Researcher: The target is an antitoxin VbhA domain-containing protein from Bifidobacteriaceae: MSVQQISPTEQARRARLVKEATHSIEMEGGVFTDASNMDLQQYILGNLTIEECIKRNRYRYGLNNG

The starting antibody Fv, numbered sequentially along each chain, is: VH: QVQLQESGPGLVKPSETLSLTCTVSGGSLGQLFYSWGWIRQPPGKGLEWIGSILKKSYATYNPSLKSRVTISVDTSKNQFSLKMNSMTAADTAVYYCARQRLGFFTSLGSFLGDYFSYWGQGTLVTVSS VL: QSALTQPPSVSGAPGQRVAISCTGSSATIGPGNPVHWYQQLPRTAPKLLIYGNSKRPSGVPDRFSGSQSGTSASLVITGLQPEDEADYFCQSVDSNLFSFVFGTGTKVTVL

The predicted pose of the binder on its target:
Amino acid sequence: MSVQQISPTEQARRARLVKEATHSIEMEGGVFTDASNMDLQQYILGNLTIEECIKRNRYRYGLNNG
Amino acid sequence: QVQLQESGPGLVKPSETLSLTCTVSGGSLGQLFYSWGWIRQPPGKGLEWIGSILKKSYATYNPSLKSRVTISVDTSKNQFSLKMNSMTAADTAVYYCARQRLGFFTSLGSFLGDYFSYWGQGTLVTVSS
Amino acid sequence: QSALTQPPSVSGAPGQRVAISCTGSSATIGPGNPVHWYQQLPRTAPKLLIYGNSKRPSGVPDRFSGSQSGTSASLVITGLQPEDEADYFCQSVDSNLFSFVFGTGTKVTVL
């Protein structure tokens, strides 16, 4: 496992962005899966980019082959 | 509330490059679950997605246009832009910018999809011979 | 290259029901690949009308409804009103091309 060691300040910023964005989706009736929540935690830690999270999510829902 | 406004020339000569800018107000280009797109509509015809960009560098394009289209972001101005090379009369259309709500990180039963939630008013671009 | 097919036009009298079909394929419509709908009033930009197959944004009347079955989707307008005269477009993702595709468009005429 490769930890990209982003700063605690950046991790906190990412955590706030994720919390705000997921709350917005939940208010629209969205229900996050454990797999999606795990990917978002990896984004907060700096191990995934948001682009990688999008690709992984779309793959799980059959929206592309990549 | 988010507002989008297209700007750029209304007339482009054949073979030249179209350059359009969309200015976003009331929201940030950096918001996590949104990407920013360009869609066009030839007069009296349907809608065609051109491409979308997430953050600064993750762009996706309509395969039929990909070879001549570039979308970029200027975060300091909260703007994103379209460049389309080699314009022809077939490219005459109203060009819209739009905010795209990304559908991810949810269960299948709550999946919202990738839809365009806010649109600019559009700008007519005519390619004259 | 047409991924989503709609009838070119439908019409109805005020108060009537009209339905607009959106026909795709297994790559464009199905479970996990929802359909969205846009209303375009004359000389205006499209406006989101239905998302996620059947959800209405705030401000869209409940006489607009959407559904999805198999590889097709449908937009239904009940209680048709003169202000509903517009073009309507469906939209989804082509999962093979990773491309966002719009339907061919339907003009609704209110008689």

Modeller: All structures and outcomes here come from comparing computed predictions, with nothing measured.

Researcher: What does heavy-chain F111Y + light-chain P31A do?

Modeller: The pair is predicted to bind more tightly and becomes the template, the design that further changes build on. Heavy-chain F111 rests against target L63, whereas the tyrosine lies against target Y61. Light-chain F98 picks up L63, and light-chain position 31 has no stable contact before or after. The aromatic pairing may help, but neither change is tested alone.

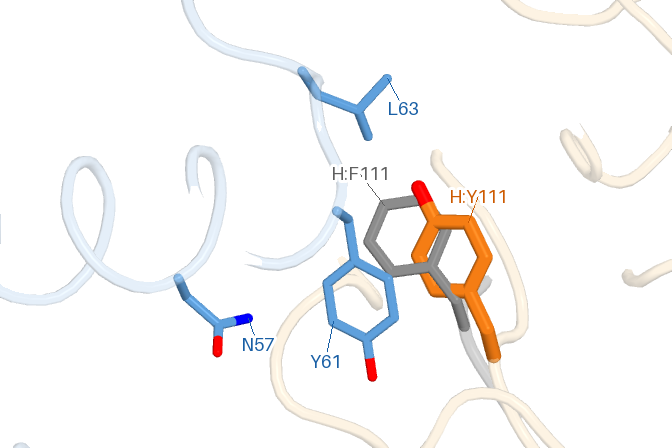
Heavy-chain F111Y, with the old side chain gray, the new one orange, and target N57, Y61 and L63 blue. Only one of the repeated predictions is pictured each time, with dashes for its possible hydrogen bonds; only those that persist from model to model count as bonds in the text.

Researcher: And heavy-chain L32P + light-chain F98L?

Modeller: Predicted binding is weaker, so the template stays. Heavy-chain L32 sits in a hydrophobic patch of target L17, V18, A21 and I50, while light-chain F98 covers target L63, N64 and N65. The variant cannot be placed reliably, so its contacts are unknown. Proline could distort the loop, and either change could cost packing.

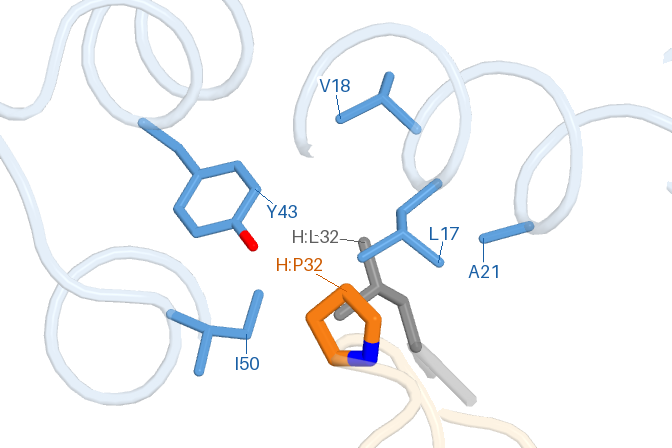
Heavy-chain L32P with target L17, V18, A21, Y43 and I50.

Researcher: How does heavy-chain G103T + light-chain N33H fare?

Modeller: It is predicted to bind more tightly, and both changes join the template. Heavy-chain T103 grazes target I25, where glycine has no lasting contact. Light-chain H33 packs against target L63, which asparagine only brushes. Heavy-chain T106 also gains target F32, and light-chain K55 forms a hydrogen bond to the backbone of target E28. Either larger side chain may be filling spare room.

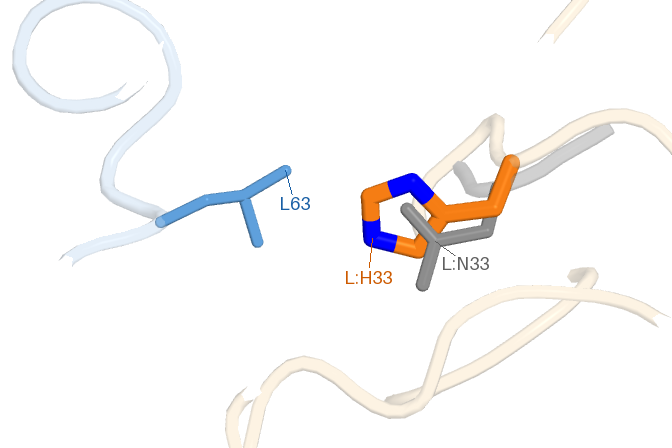
Light-chain N33H beside target L63.

Researcher: What about heavy-chain Y58E + heavy-chain S107Q?

Modeller: That variant is predicted to bind more weakly and is dropped. Heavy-chain Y58 lies along target E51, I54 and K55 and hydrogen-bonds to target R58. Glutamate keeps only E51, putting negative charges together. Heavy-chain Q107 loses serine's backbone hydrogen bond with target V31 and just skims target G29. Both repulsion and the lost bond are plausible costs.

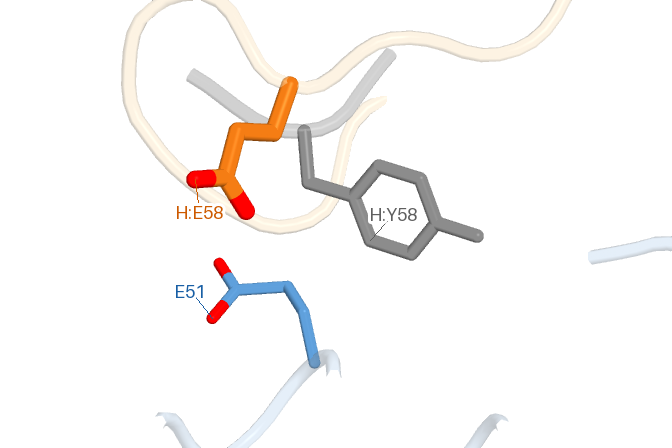
Heavy-chain Y58E near target E51, with the old binder laid onto the new pose.

Researcher: What happens with heavy-chain L54R?

Modeller: Weaker binding is predicted, so leucine stays. Both side chains touch target E51 and I54. Arginine adds a salt bridge to E51, but also approaches the positive target R58, and heavy-chain L32, K55 and Y58 each lose some packing. Those costs seem to outweigh the salt bridge.

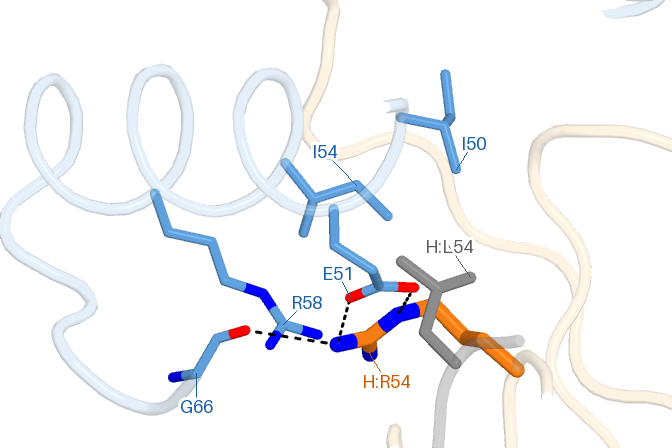
Heavy-chain L54R with target I50, E51, I54 and R58.

Researcher: And heavy-chain L102Y?

Modeller: It is predicted to bind much more weakly, and the template stands. The leucine rests on target I54, in a helix. With tyrosine no dependable pose emerges, so a poor fit for the ring is only a guess.

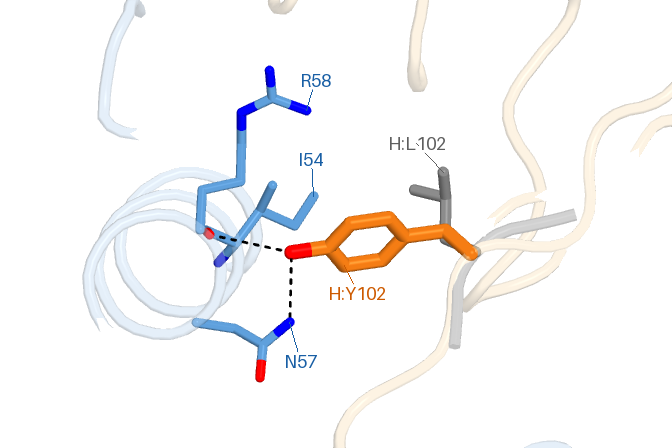
Heavy-chain L102Y with target I54, N57 and R58.

Researcher: What does heavy-chain Y115D give?

Modeller: Predicted binding falls sharply, so tyrosine is kept. It hydrogen-bonds to target E28. The variant's placement is uncertain, but aspartate is much shorter and would bring a negative charge toward that glutamate.

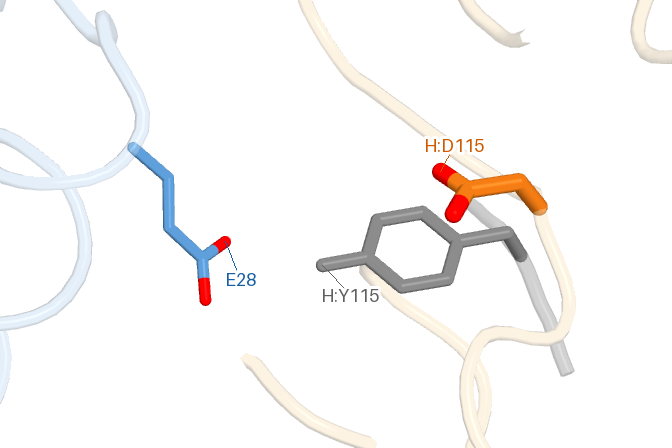
Heavy-chain Y115D beside target E28.

Researcher: How about heavy-chain L102K?

Modeller: This is predicted to bind far more weakly and is discarded. Leucine's contact with target I54 gives way to a complex too uncertain to read. Since tyrosine also does badly, the position may need both leucine's shape and its nonpolar character.

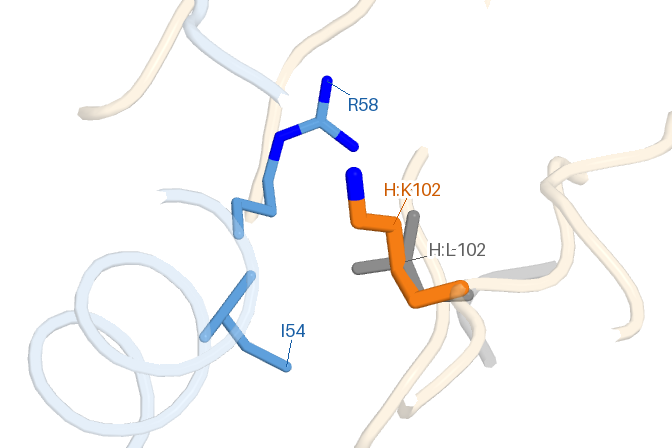
Heavy-chain L102K with target I54 and R58.

Researcher: What comes of heavy-chain Y115F + light-chain F98L?

Modeller: Together they are predicted to bind more weakly, and neither is kept. Lacking the hydroxyl, heavy-chain F115 loses the hydrogen bond to target E28, and light-chain K55 lets go of that residue's backbone. Light-chain F98 spans target G62 through N65, while leucine only brushes N64 and N65. Either site could account for the decline.

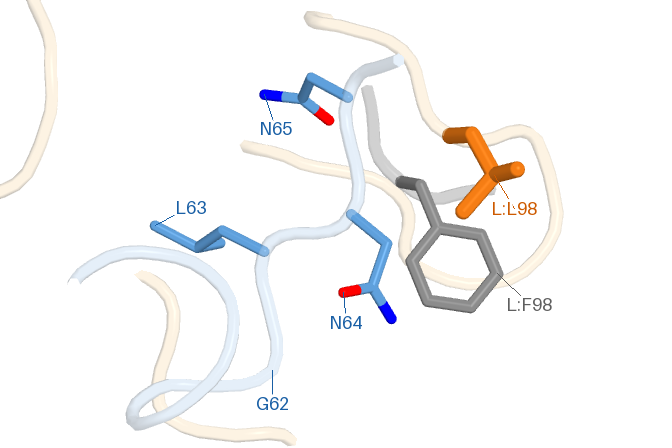
Light-chain F98L with target G62, L63, N64 and N65.

Researcher: And heavy-chain R101M?

Modeller: The prediction is weaker binding, so arginine remains. It makes a salt bridge with target E28 and a hydrogen bond to target S24. Methionine trades these for packing against target I25, and the light-chain K55 bond to E28 disappears too. Nonpolar contact seems a poor substitute for charge pairing here.

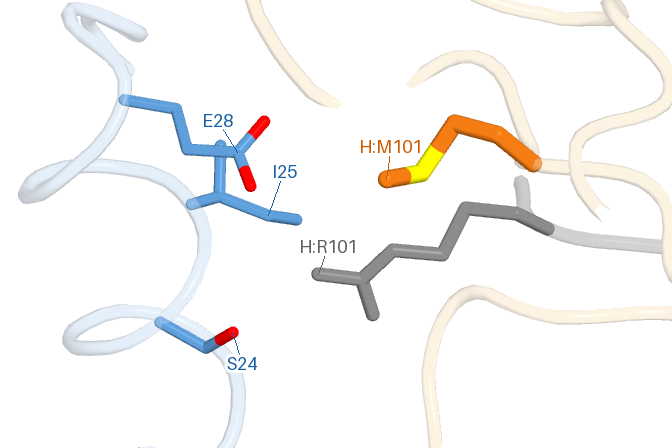
Heavy-chain R101M with target S24, I25 and E28.

Researcher: What is the effect of heavy-chain S57Y?

Modeller: It is predicted to bind more weakly and is set aside. Serine and tyrosine both merely graze target E51. Farther off, heavy-chain F104 gains target N57 while light-chain K55 loses its bond to target E28. The local contacts do not explain this result.

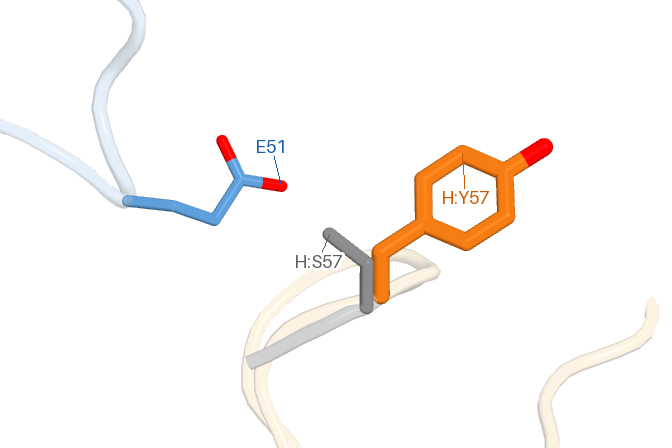
Heavy-chain S57Y beside target E51.

Researcher: How does heavy-chain F104W do?

Modeller: Modelled binding weakens, leaving the template as it is. Phenylalanine contacts target R58, Y61 and L63. Tryptophan keeps these, adds target I54 and N57, and makes a backbone hydrogen bond to N57, while neighbouring heavy-chain F105 loses N57. The bigger ring may crowd the loop, though the contacts give no clear reason. Touching more of the target need not improve a design.

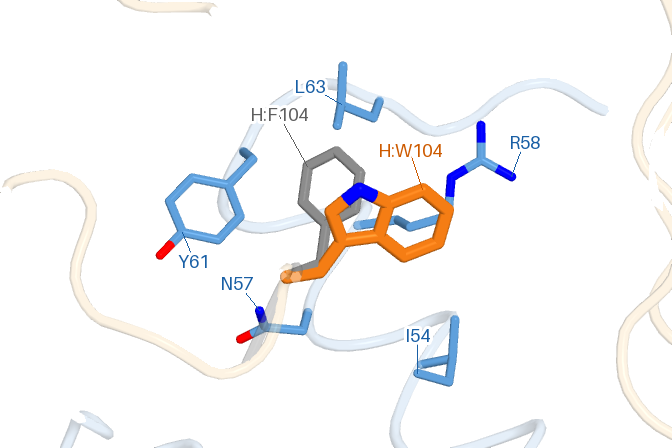
Heavy-chain F104W with target I54, N57, R58, Y61 and L63.

Researcher: What about heavy-chain Y58M + light-chain V93I?

Modeller: This pair is predicted to bind more weakly and is not carried forward. Methionine preserves the packing along target E51, I54 and K55, but lacks tyrosine's hydrogen bond to target R58. Light-chain I93 meets target L63 more loosely than valine does, and heavy-chain F104 loses L63 as well. The trial cannot separate these possible costs.

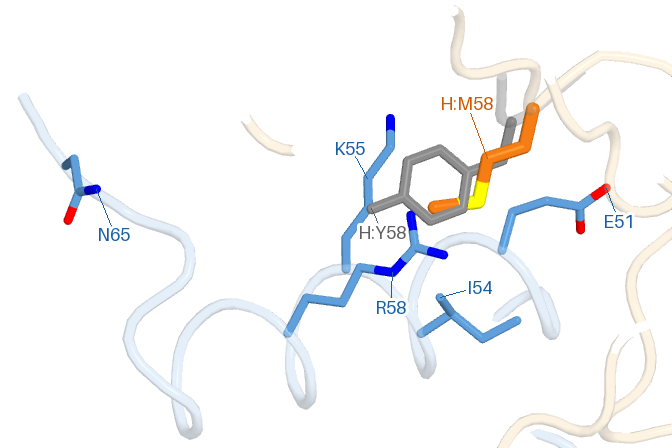
Heavy-chain Y58M with target E51, I54, K55 and R58.

Researcher: And heavy-chain F33E?

Modeller: Binding is expected to be weaker, so phenylalanine stays. Its ring nestles among target A21, T22, I25, F32 and L40, whereas glutamate reaches only target A21, S24 and I25. Heavy-chain K55 also ends up near the like-charged target R13. A carboxylate probably suits this largely hydrophobic surface poorly, because it must shed water without gaining a charged partner.

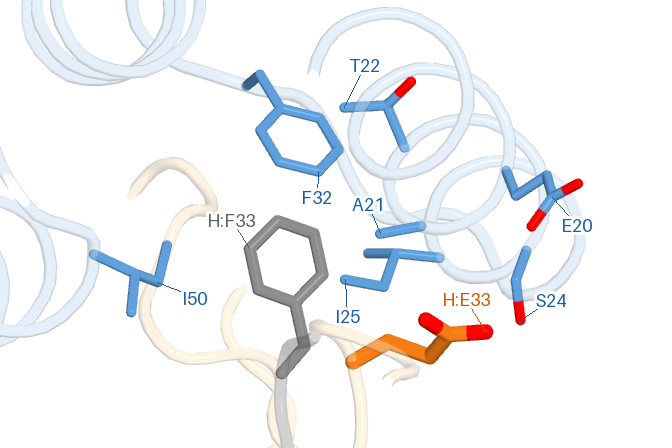
Heavy-chain F33E with target A21, T22, S24, I25 and F32.

Researcher: What happens with heavy-chain Y58W + heavy-chain L108E?

Modeller: The variant is predicted to bind more weakly, and the template holds. Tryptophan retains target E51 and K55 but loses target I54 and the hydrogen bond to target R58. Heavy-chain E108 gives up leucine's contact with target Y61. Each replacement of heavy-chain Y58 loses the R58 bond, which suggests it matters, although each comes with a second change.

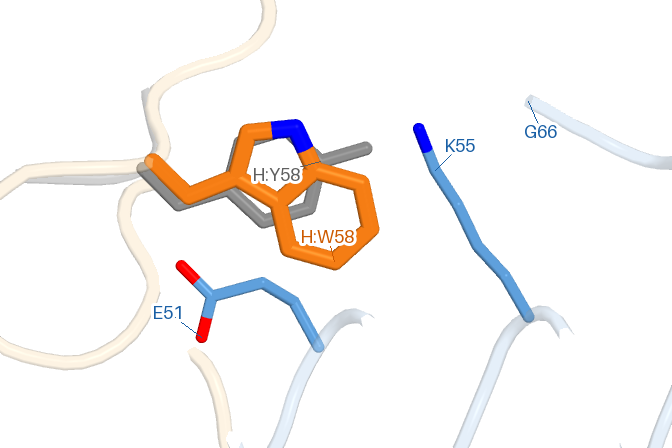
Heavy-chain Y58W near target E51 and K55, with the old binder laid onto the new pose.

Researcher: How does heavy-chain L32K + heavy-chain L102Q turn out?

Modeller: Much weaker binding is predicted, and both leucines stay. Heavy-chain L32 lies against target L17, V18, A21, Y43 and I50, and heavy-chain L102 against target I54. The variant has no trustworthy pose. Both changes put polar groups where the template has hydrophobic contacts, a likely penalty that cannot be assigned to either alone.

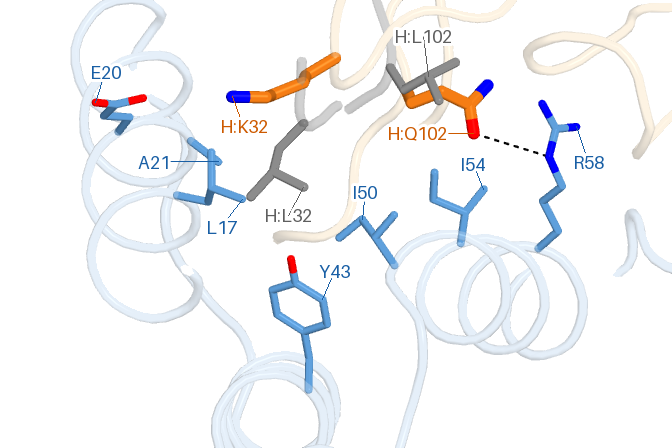
Heavy-chain L32K + heavy-chain L102Q with target L17, A21, Y43, I50 and I54.

Researcher: What does heavy-chain F105I do?

Modeller: It is predicted to bind much more tightly and becomes the template. Phenylalanine packs against target F32, S36, L40, C53, I54 and N57. Isoleucine keeps F32, C53 and I54, along with the backbone hydrogen bond to S36. The backbones of heavy-chain F104 and T106 now bond to target N57, with T106 releasing target Y61, and heavy-chain F33 gains target I54. The smaller, branched side chain may let the loop settle better against the helix.

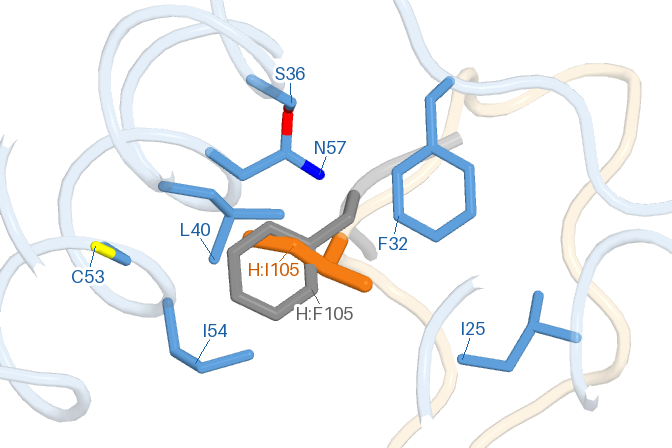
Heavy-chain F105I with target F32, S36, L40, C53, I54 and N57.

Researcher: Which design is best overall?

Modeller: The one carrying heavy-chain G103T + F105I + F111Y and light-chain P31A + N33H. It is predicted to bind far more tightly than the start, with a confidently modelled interface: VH: QVQLQESGPGLVKPSETLSLTCTVSGGSLGQLFYSWGWIRQPPGKGLEWIGSILKKSYATYNPSLKSRVTISVDTSKNQFSLKMNSMTAADTAVYYCARQRLTFITSLGSYLGDYFSYWGQGTLVTVSS VL: QSALTQPPSVSGAPGQRVAISCTGSSATIGAGHPVHWYQQLPRTAPKLLIYGNSKRPSGVPDRFSGSQSGTSASLVITGLQPEDEADYFCQSVDSNLFSFVFGTGTKVTVL

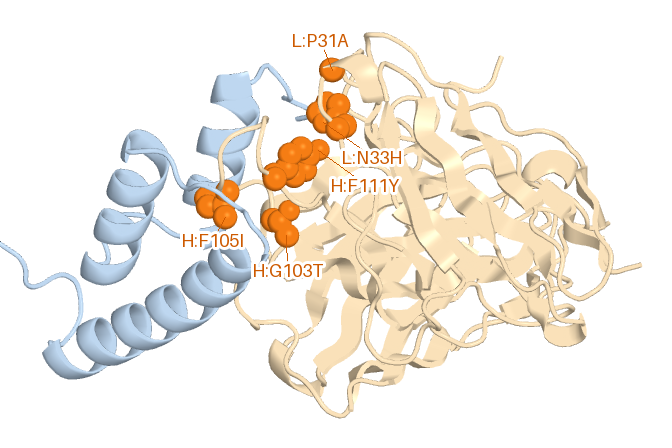
The final complex, with the target pale blue, the binder pale orange, and side chains that differ from the start as orange spheres.

Researcher: What does this target want from a binder?

Modeller: The predictions favor hydrophobic side chains against its helices: heavy-chain L32 and F33 on the surface around target A21 and I50, and a compact isoleucine at heavy-chain 105 against target F32, C53 and I54. Nearby, they prefer phenylalanine to tryptophan at heavy-chain 104, with the loop's backbone bonding to target V31, S36 and N57.

Around that core, they favor matched polar partners: heavy-chain R101 and light-chain K55 for target E28, and heavy-chain Y58 and D114 for target R58. An aromatic light-chain F98 appears to suit the target loop around L63, though it is never changed alone. Heavy-chain L102 and Y115 are also worth keeping. Neither is among the final design's steady contacts, yet every replacement tried gives weaker predicted binding.

They disfavor charges on the hydrophobic patches, new charges near like ones at target E28, E51 or R58, and extra bulk at heavy-chain 57, 102 or 104.